Interviewer: What surface of the target does the binder cover?

Designer: It covers a patch of helices, loops and a bit of strand on an SsgA family sporulation and cell division regulator from Streptomyces. The structures and outcomes here are all computed, with each design judged at its predicted interface and nothing measured.

Interviewer: The target sequence is: MEAEVRAMVPMELETGEDGAGRAPLSAELAYAAADPFAVTMTFYCDGDEVTRWRLDRQQLAEGCRYPVGEGDVRIAPAPGAARGTRVRVELLGTPGPAGRDRAVLYAATADVTAFLATAHAVVPPGEERVCLDDLVSRLVREASPASPEATPTFPVEDHLPR

The starting minibinder, 74 residues long, is: MPSPAERVARMLERRGYRLLANLVRIAEEGSPESLEILETVLRYLERRRDNPESREIYEALKEVVEELRRRRRR

A model of the two together, with the target as the first chain:
Amino acid sequence: MEAEVRAMVPMELETGEDGAGRAPLSAELAYAAADPFAVTMTFYCDGDEVTRWRLDRQQLAEGCRYPVGEGDVRIAPAPGAARGTRVRVELLGTPGPAGRDRAVLYAATADVTAFLATAHAVVPPGEERVCLDDLVSRLVREASPASPEATPTFPVEDHLPR
Amino acid sequence: MPSPAERVARMLERRGYRLLANLVRIAEEGSPESLEILETVLRYLERRRDNPESREIYEALKEVVEELRRRRRR
């Protein structure tokens, strides 16, 4: 799926056992009319792709203003003095009996809202066209054994940063 | 007179959804895998019912899937 708009956004990953550390990384935000409800975030470390996540476009926009999300993706304005200038994105990895891997990232709210403005120019909110045959294609492939030439690039597992 | 599933398949083709239309026809022929995929498509559309096209397709497809599920229980 080819993106129609992209932006590289600097982000900070919480590090350390208490979350007090910060590590810089870059994320590419991407949007296409073919997948009109989603923004893809692809995370890079040292120039190499680490992982890729599909986020709901509306939740990303709302999360800049108030907390949203209850599953694997939670988005909210950053707490404390950074409120209004940074957005906090929490990503939860594959669940297991002992718990889940968890990543918390911060980005400048202005960078995220600027990207969303470009995505909204491609498909305005409420005017998303459903690309159902792309969904059907994916679901049929996932139900079948892999085809060498038809195999899409599989998403990297949703574990940050691994 | 075409079946409800065939009527929906033709509507989907007119909108350019050829793969989804064919999936509906295969499910009508009795494929349980195709019906499961249609149910996943319904869940996707249900979450996007604020979009008018998604709502229209959801309502039409929901009726077809319910009918096909009834046939399998017999």

What do Ile37Leu and Glu53Lys do to this binder?

Designer: The mutant ranks lower than the start. It reshapes a hydrophobic side chain in helix 3 and reverses a charge in helix 4. Neither it nor the start docks reliably in the predictions, so contacts cannot explain the difference.

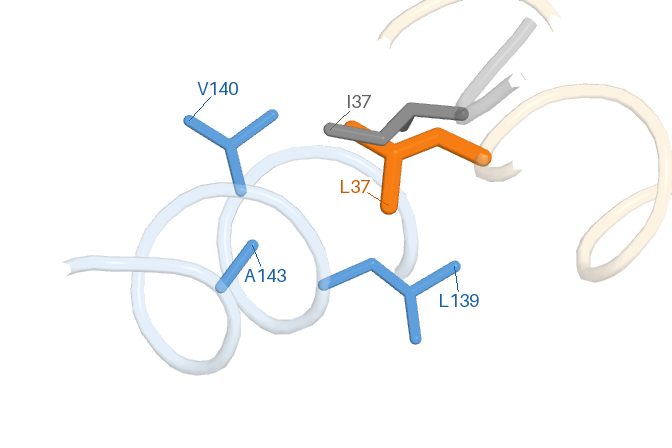
Binder Ile37Leu near target Leu139, Val140 and Ala143, with the old side chain gray, the new one orange and target residues blue. The close-ups each come from a single predicted structure, whose polar contacts are dashed; the description keeps to bonds found in a majority of the models.

Interviewer: And Ile37Phe with Glu53Pro?

Designer: That pair is disfavored by the calculation. Phenylalanine adds bulk and proline restricts the backbone of helix 4, but the binder's placement remains uncertain.

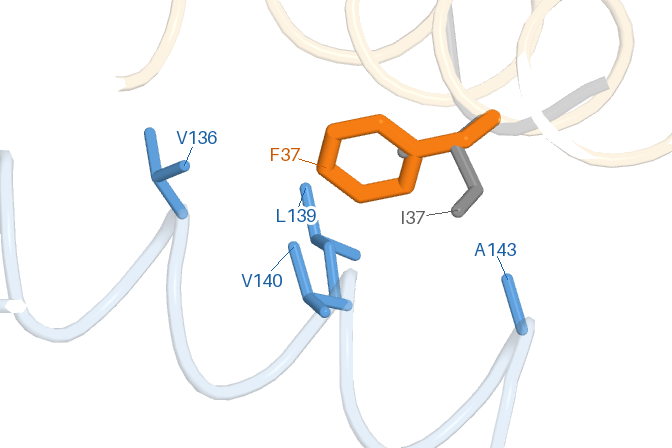
Ile37Phe near target Val136, Leu139, Val140 and Ala143, with the old binder superimposed.

Interviewer: What about Leu19Trp and Leu45Lys?

Designer: Computed binding goes down. Helix 2 gains a large ring and helix 3 trades a leucine for a charge, with no dependable interface emerging.

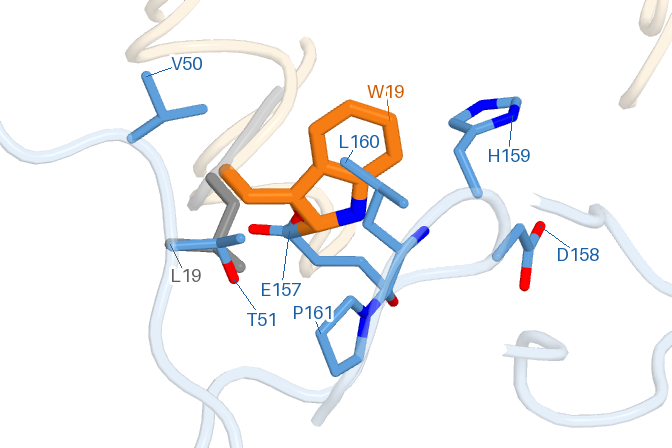
Leu19Trp near target Val50, Thr51 and Glu157 through Pro161, with the old binder superimposed.

Interviewer: Suppose Leu45Lys comes with Ile37Tyr and Arg48Tyr?

Designer: This mutant underperforms the start in silico. All three mutations lie in helix 3, and the added aromatic rings bring no settled binding mode.

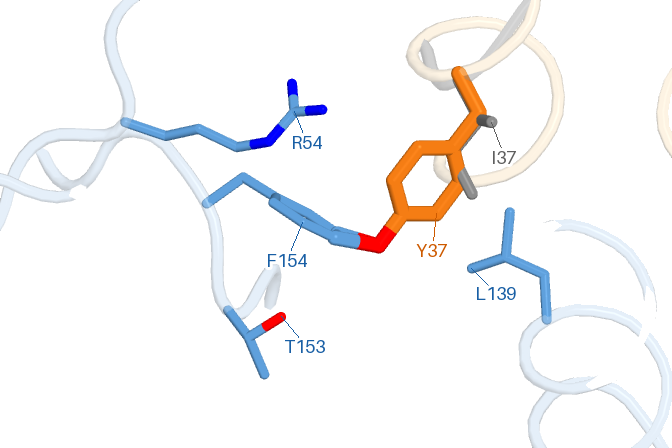
Ile37Tyr near target Arg54, Leu139, Thr153 and Phe154, with the old binder superimposed.

Interviewer: How do Leu19Phe and Leu45Pro fare?

Designer: They are computed to be unfavorable. Proline could disturb helix 3, though the docking is too uncertain to assign a cause.

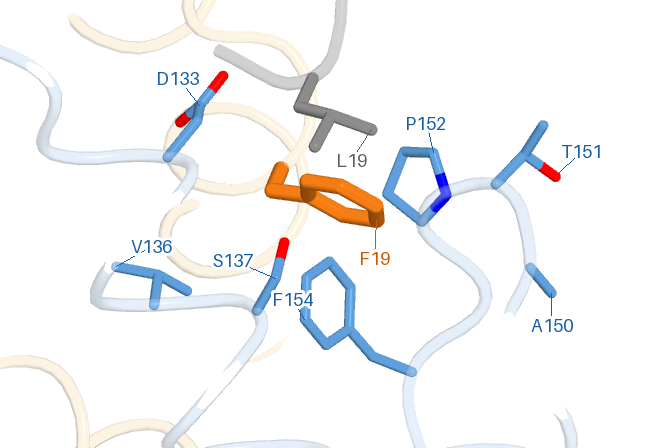
Leu19Phe with target residues including Asp133, Val136, Ser137 and Phe154.

Interviewer: What happens with Asn51His, Pro52Gly and Glu53Ile?

Designer: The mutant ranks lower. These mutations rewrite the junction between a loop and helix 4, again without giving trustworthy contacts. The start remains the running best.

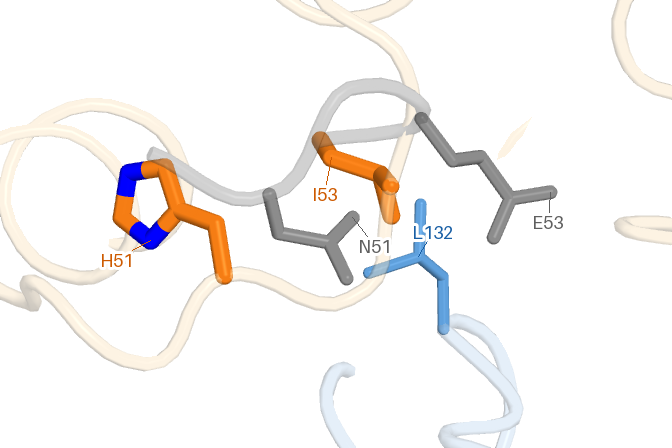
Asn51His and Glu53Ile near target Leu132, with the old binder superimposed.

Interviewer: And Thr40Ala with Ser54Met?

Designer: Computed binding goes up sharply, and this becomes the running best. The binder now has a defined placement. Its Ala40, in helix 3, rests against target Leu139, while Met54, in helix 4, reaches target Phe37 and Val130. Both mutations replace a hydroxyl-bearing side chain with a nonpolar one, which plausibly suits these greasy partners, but their contributions cannot be separated.

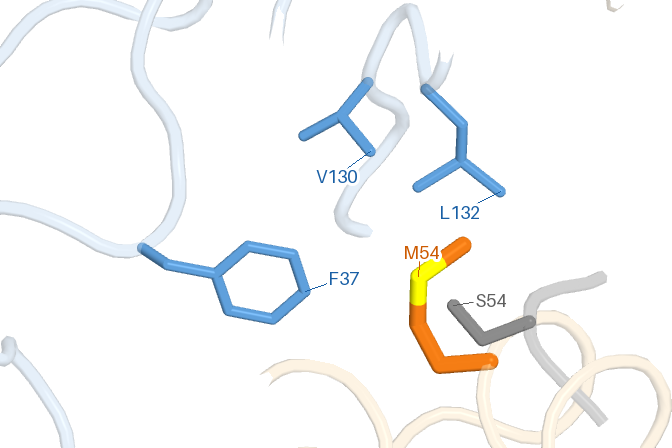
Ser54Met with target Phe37, Val130 and Leu132.

Interviewer: From there, what do Leu45Tyr and Arg48Leu do?

Designer: The calculation strongly disfavors them. In the running best, binder Leu45 touches target Leu132, and binder Arg48 lies against target Phe37 while forming a salt bridge with Asp56. The mutant has no reliable placement. Leucine cannot keep that charge pairing, and tyrosine may fit poorly beside Leu132.

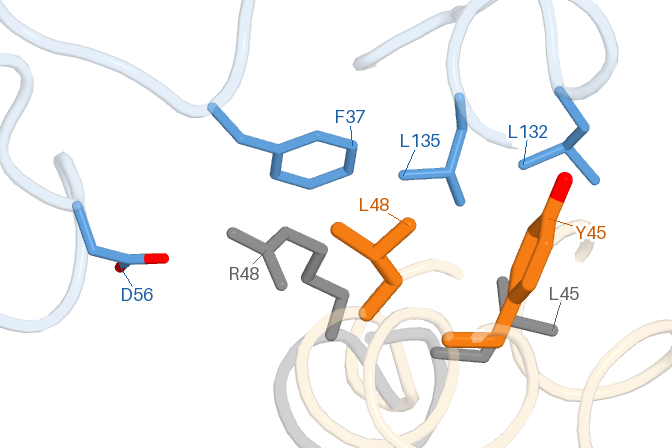
Arg48Leu and Leu45Tyr, overlaid on the earlier design's pose, with target Phe37, Asp56, Leu132 and Leu135.

Interviewer: What about Leu20Met and Leu45Asp?

Designer: This mutant ranks far lower, and its docking becomes uncertain. Binder Leu20 sits against target Leu132 and Val136, with a backbone hydrogen bond to Asp133. Both mutations thus alter partners of Leu132. Putting aspartate's charge against that leucine is a likely cost, though methionine may also contribute.

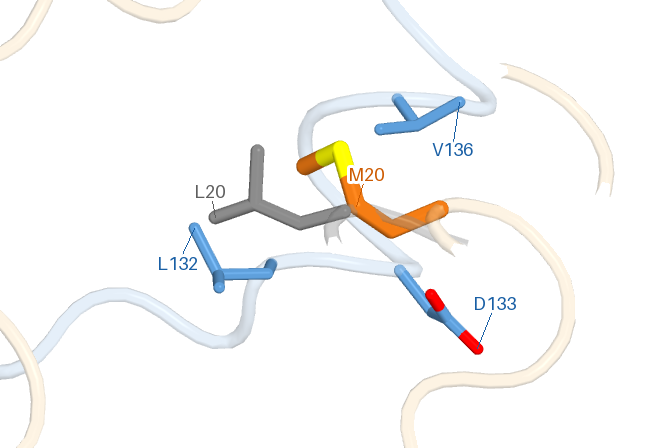
Leu20Met with target Leu132, Asp133 and Val136.

Interviewer: And Leu23Met, Tyr44Phe and Met54Ile together?

Designer: Computed binding drops steeply. Beforehand, binder Leu23 grazes target Val136, Tyr44 leans on Leu135, and Met54 meets Phe37 and Val130. Afterward, no clear binding mode remains. Shorter, branched isoleucine may lack methionine's reach, but no single mutation can be blamed.

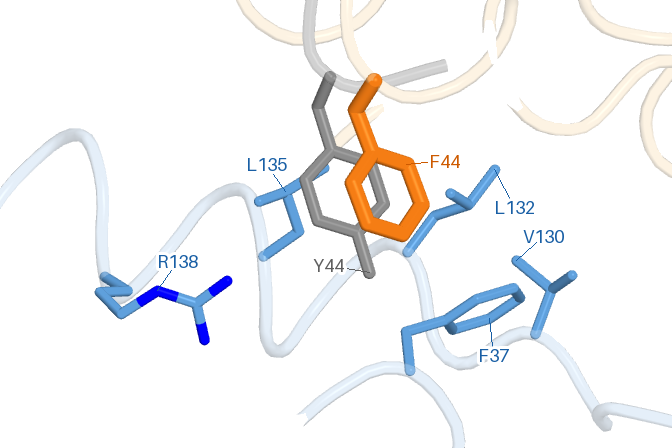
Tyr44Phe with target Phe37, Val130, Leu132, Leu135 and Arg138.

Interviewer: How about Leu19Met and Leu23Gly?

Designer: The ranking is essentially unchanged, so the running best stays. Binder Met19 keeps leucine's contact and backbone hydrogen bond with target Asp133, and also reaches Val136 and Ser137. Gly23 gives up a faint touch on Val136. The effects may cancel, or both may be small.

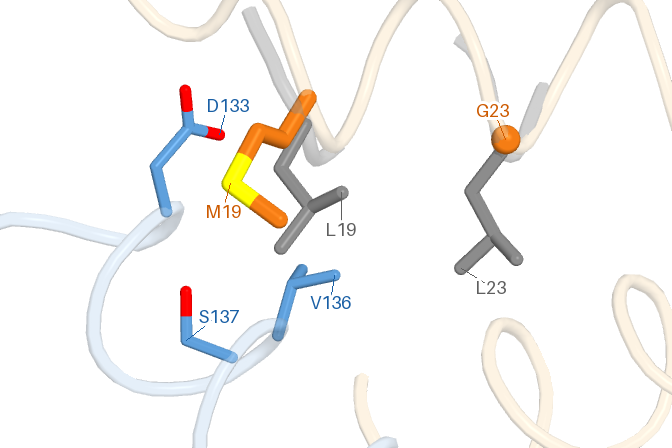
Leu19Met and Leu23Gly with target Asp133, Val136 and Ser137.

Interviewer: What comes of Tyr44Phe, Asp50Tyr and Arg72Ala?

Designer: The mutant outperforms the running best by a wide margin in silico, and all three carry forward. Asp50, in a binder loop, hydrogen-bonds to target Gln58 but sits near the like charge of Glu62. Tyr50 removes that likely repulsion, lies against Gln58, Pro125, Gly126 and Glu128, and hydrogen-bonds to Glu128. Phe44 keeps target Leu135 and adds Phe37 and Leu132. Position 72 has no lasting contact either way. Tyr50 offers an attractive explanation, but it is not tested alone.

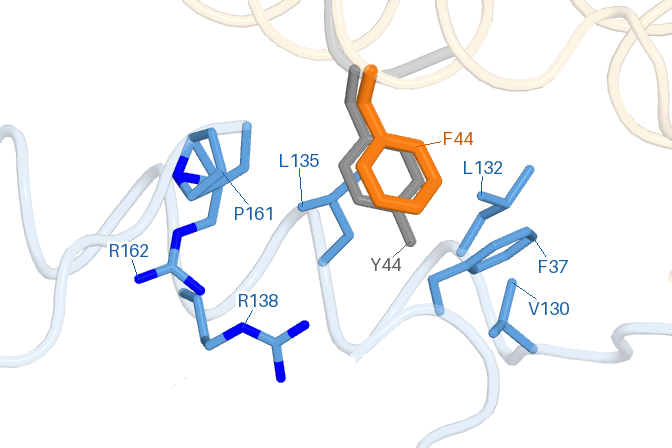
Tyr44Phe with target residues including Phe37, Val130, Leu132 and Leu135.

Interviewer: Then Leu19Gly with the reversion Phe44Tyr?

Designer: The calculation favors this pair, making it the running best. Binder Gly19 loses leucine's packing against target Asp133 but keeps the backbone hydrogen bond, which needs no side chain. Tyr44 retains only Leu135. The contacts shrink, so they do not explain the gain.

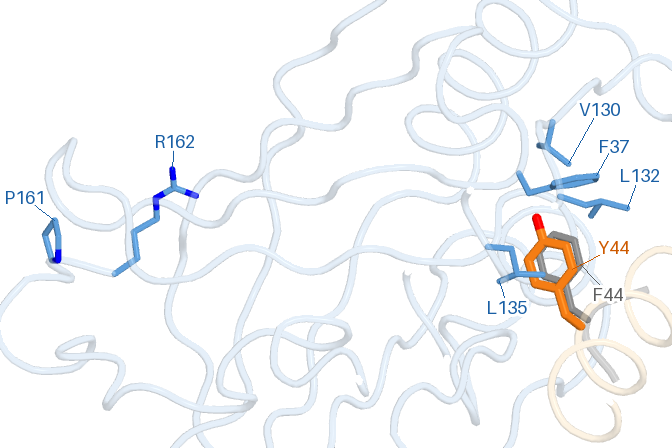
Phe44Tyr with target residues including Phe37, Val130, Leu132 and Leu135.

Interviewer: What do Ala40Leu and Tyr50Phe do?

Designer: They are computed to be highly unfavorable. Binder Phe50 keeps tyrosine's contacts with target Phe37 and Gln58, but loses Pro125, Gly126 and Glu128, including the hydrogen bond. This suggests that the hydroxyl anchors the ring to that loop. However, Leu40 still meets target Leu139 while binder Val41 leaves Leu135, so the extra bulk may also be shifting helix 3.

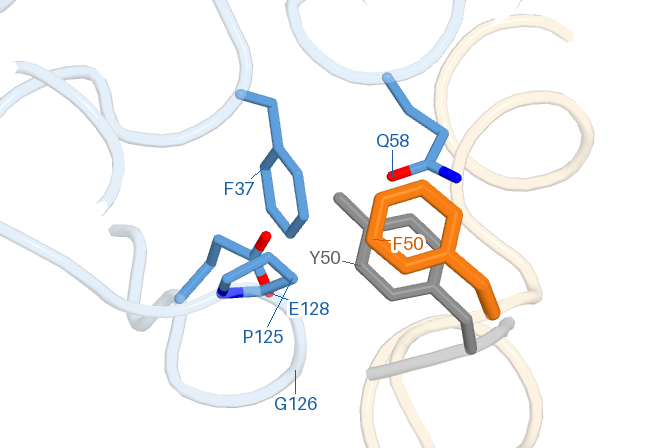
Tyr50Phe with target Phe37, Gln58, Pro125, Gly126 and Glu128.

Interviewer: And Arg18Pro, Glu36Asp and Tyr44Phe?

Designer: This mutant ranks lower. Binder Arg18 makes a backbone hydrogen bond to target Asp133, whereas proline, with no amide hydrogen to donate, only brushes it. That is a plausible cause. Position 36 stays clear of the target, and Phe44 adds target Phe37 to its Leu135 contact, while binder Val41 again loses Leu135.

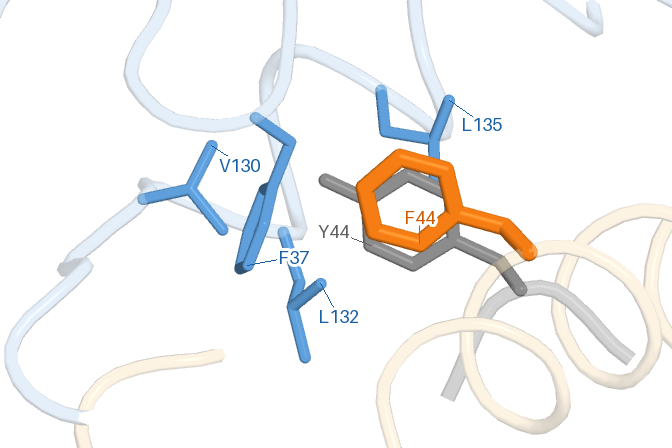
Tyr44Phe with target Phe37, Val130, Leu132 and Leu135.

Interviewer: What about Leu45Val and Arg69Ala?

Designer: Computed binding falls a long way, and the binder loses its defined placement. Its Arg69 has no steady target partner, whereas its Leu45 touches target Leu132. I infer that valine, shorter and less suited to a helix, fills that spot poorly, although the second mutation could matter indirectly.

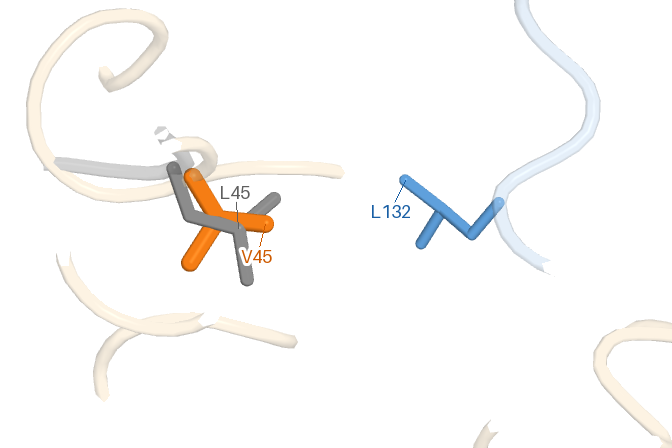
Leu45Val, overlaid on the earlier design's pose, with target Leu132.

Interviewer: Which design comes out best overall?

Designer: The one carrying Leu19Gly, Thr40Ala, Asp50Tyr, Ser54Met and Arg72Ala, with tyrosine restored at 44. It ranks far above the start, and its interface is predicted with confidence.

Its sequence is: MPSPAERVARMLERRGYRGLANLVRIAEEGSPESLEILEAVLRYLERRRYNPEMREIYEALKEVVEELRRRARR

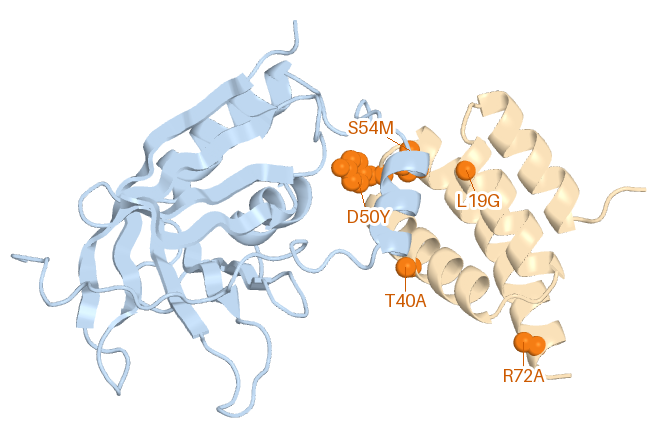
The final complex, with the target pale blue, the binder pale orange and side chains that differ from the start as orange spheres.

Interviewer: So what does this target want from a binder?

Designer: The predictions favor nonpolar cover over the target's hydrophobic helix. Binder Leu20, Leu45 and Ile57 gather around target Leu132, joined by Tyr17. Val41 and Tyr44 cover Leu135, Leu20 and Leu23 meet Val136, and Ile37 and a small Ala40 meet Leu139. Nearby, flexible Met54 reaches target Phe37 and Val130.

They also favor polar partners around the rim. The backbone of binder residues 18 to 20 hydrogen-bonds to target Asp133, with glycine sufficient at 19. Arg47 and Arg48 pair with target Asp56, and Tyr50 and Asn51 hydrogen-bond to the target loop at Glu128.

The calculation argues against proline at 18, an acid at 50, and removing the charge at 48. It also disfavors enlarging Ala40 while dropping Tyr50's hydroxyl, and every mutant that replaces Leu45 ranks lower. Phenylalanine at 44 appears in both favored and disfavored mutants, so it offers no clear advantage. Since mutations always come in groups, these preferences for individual positions remain inferences.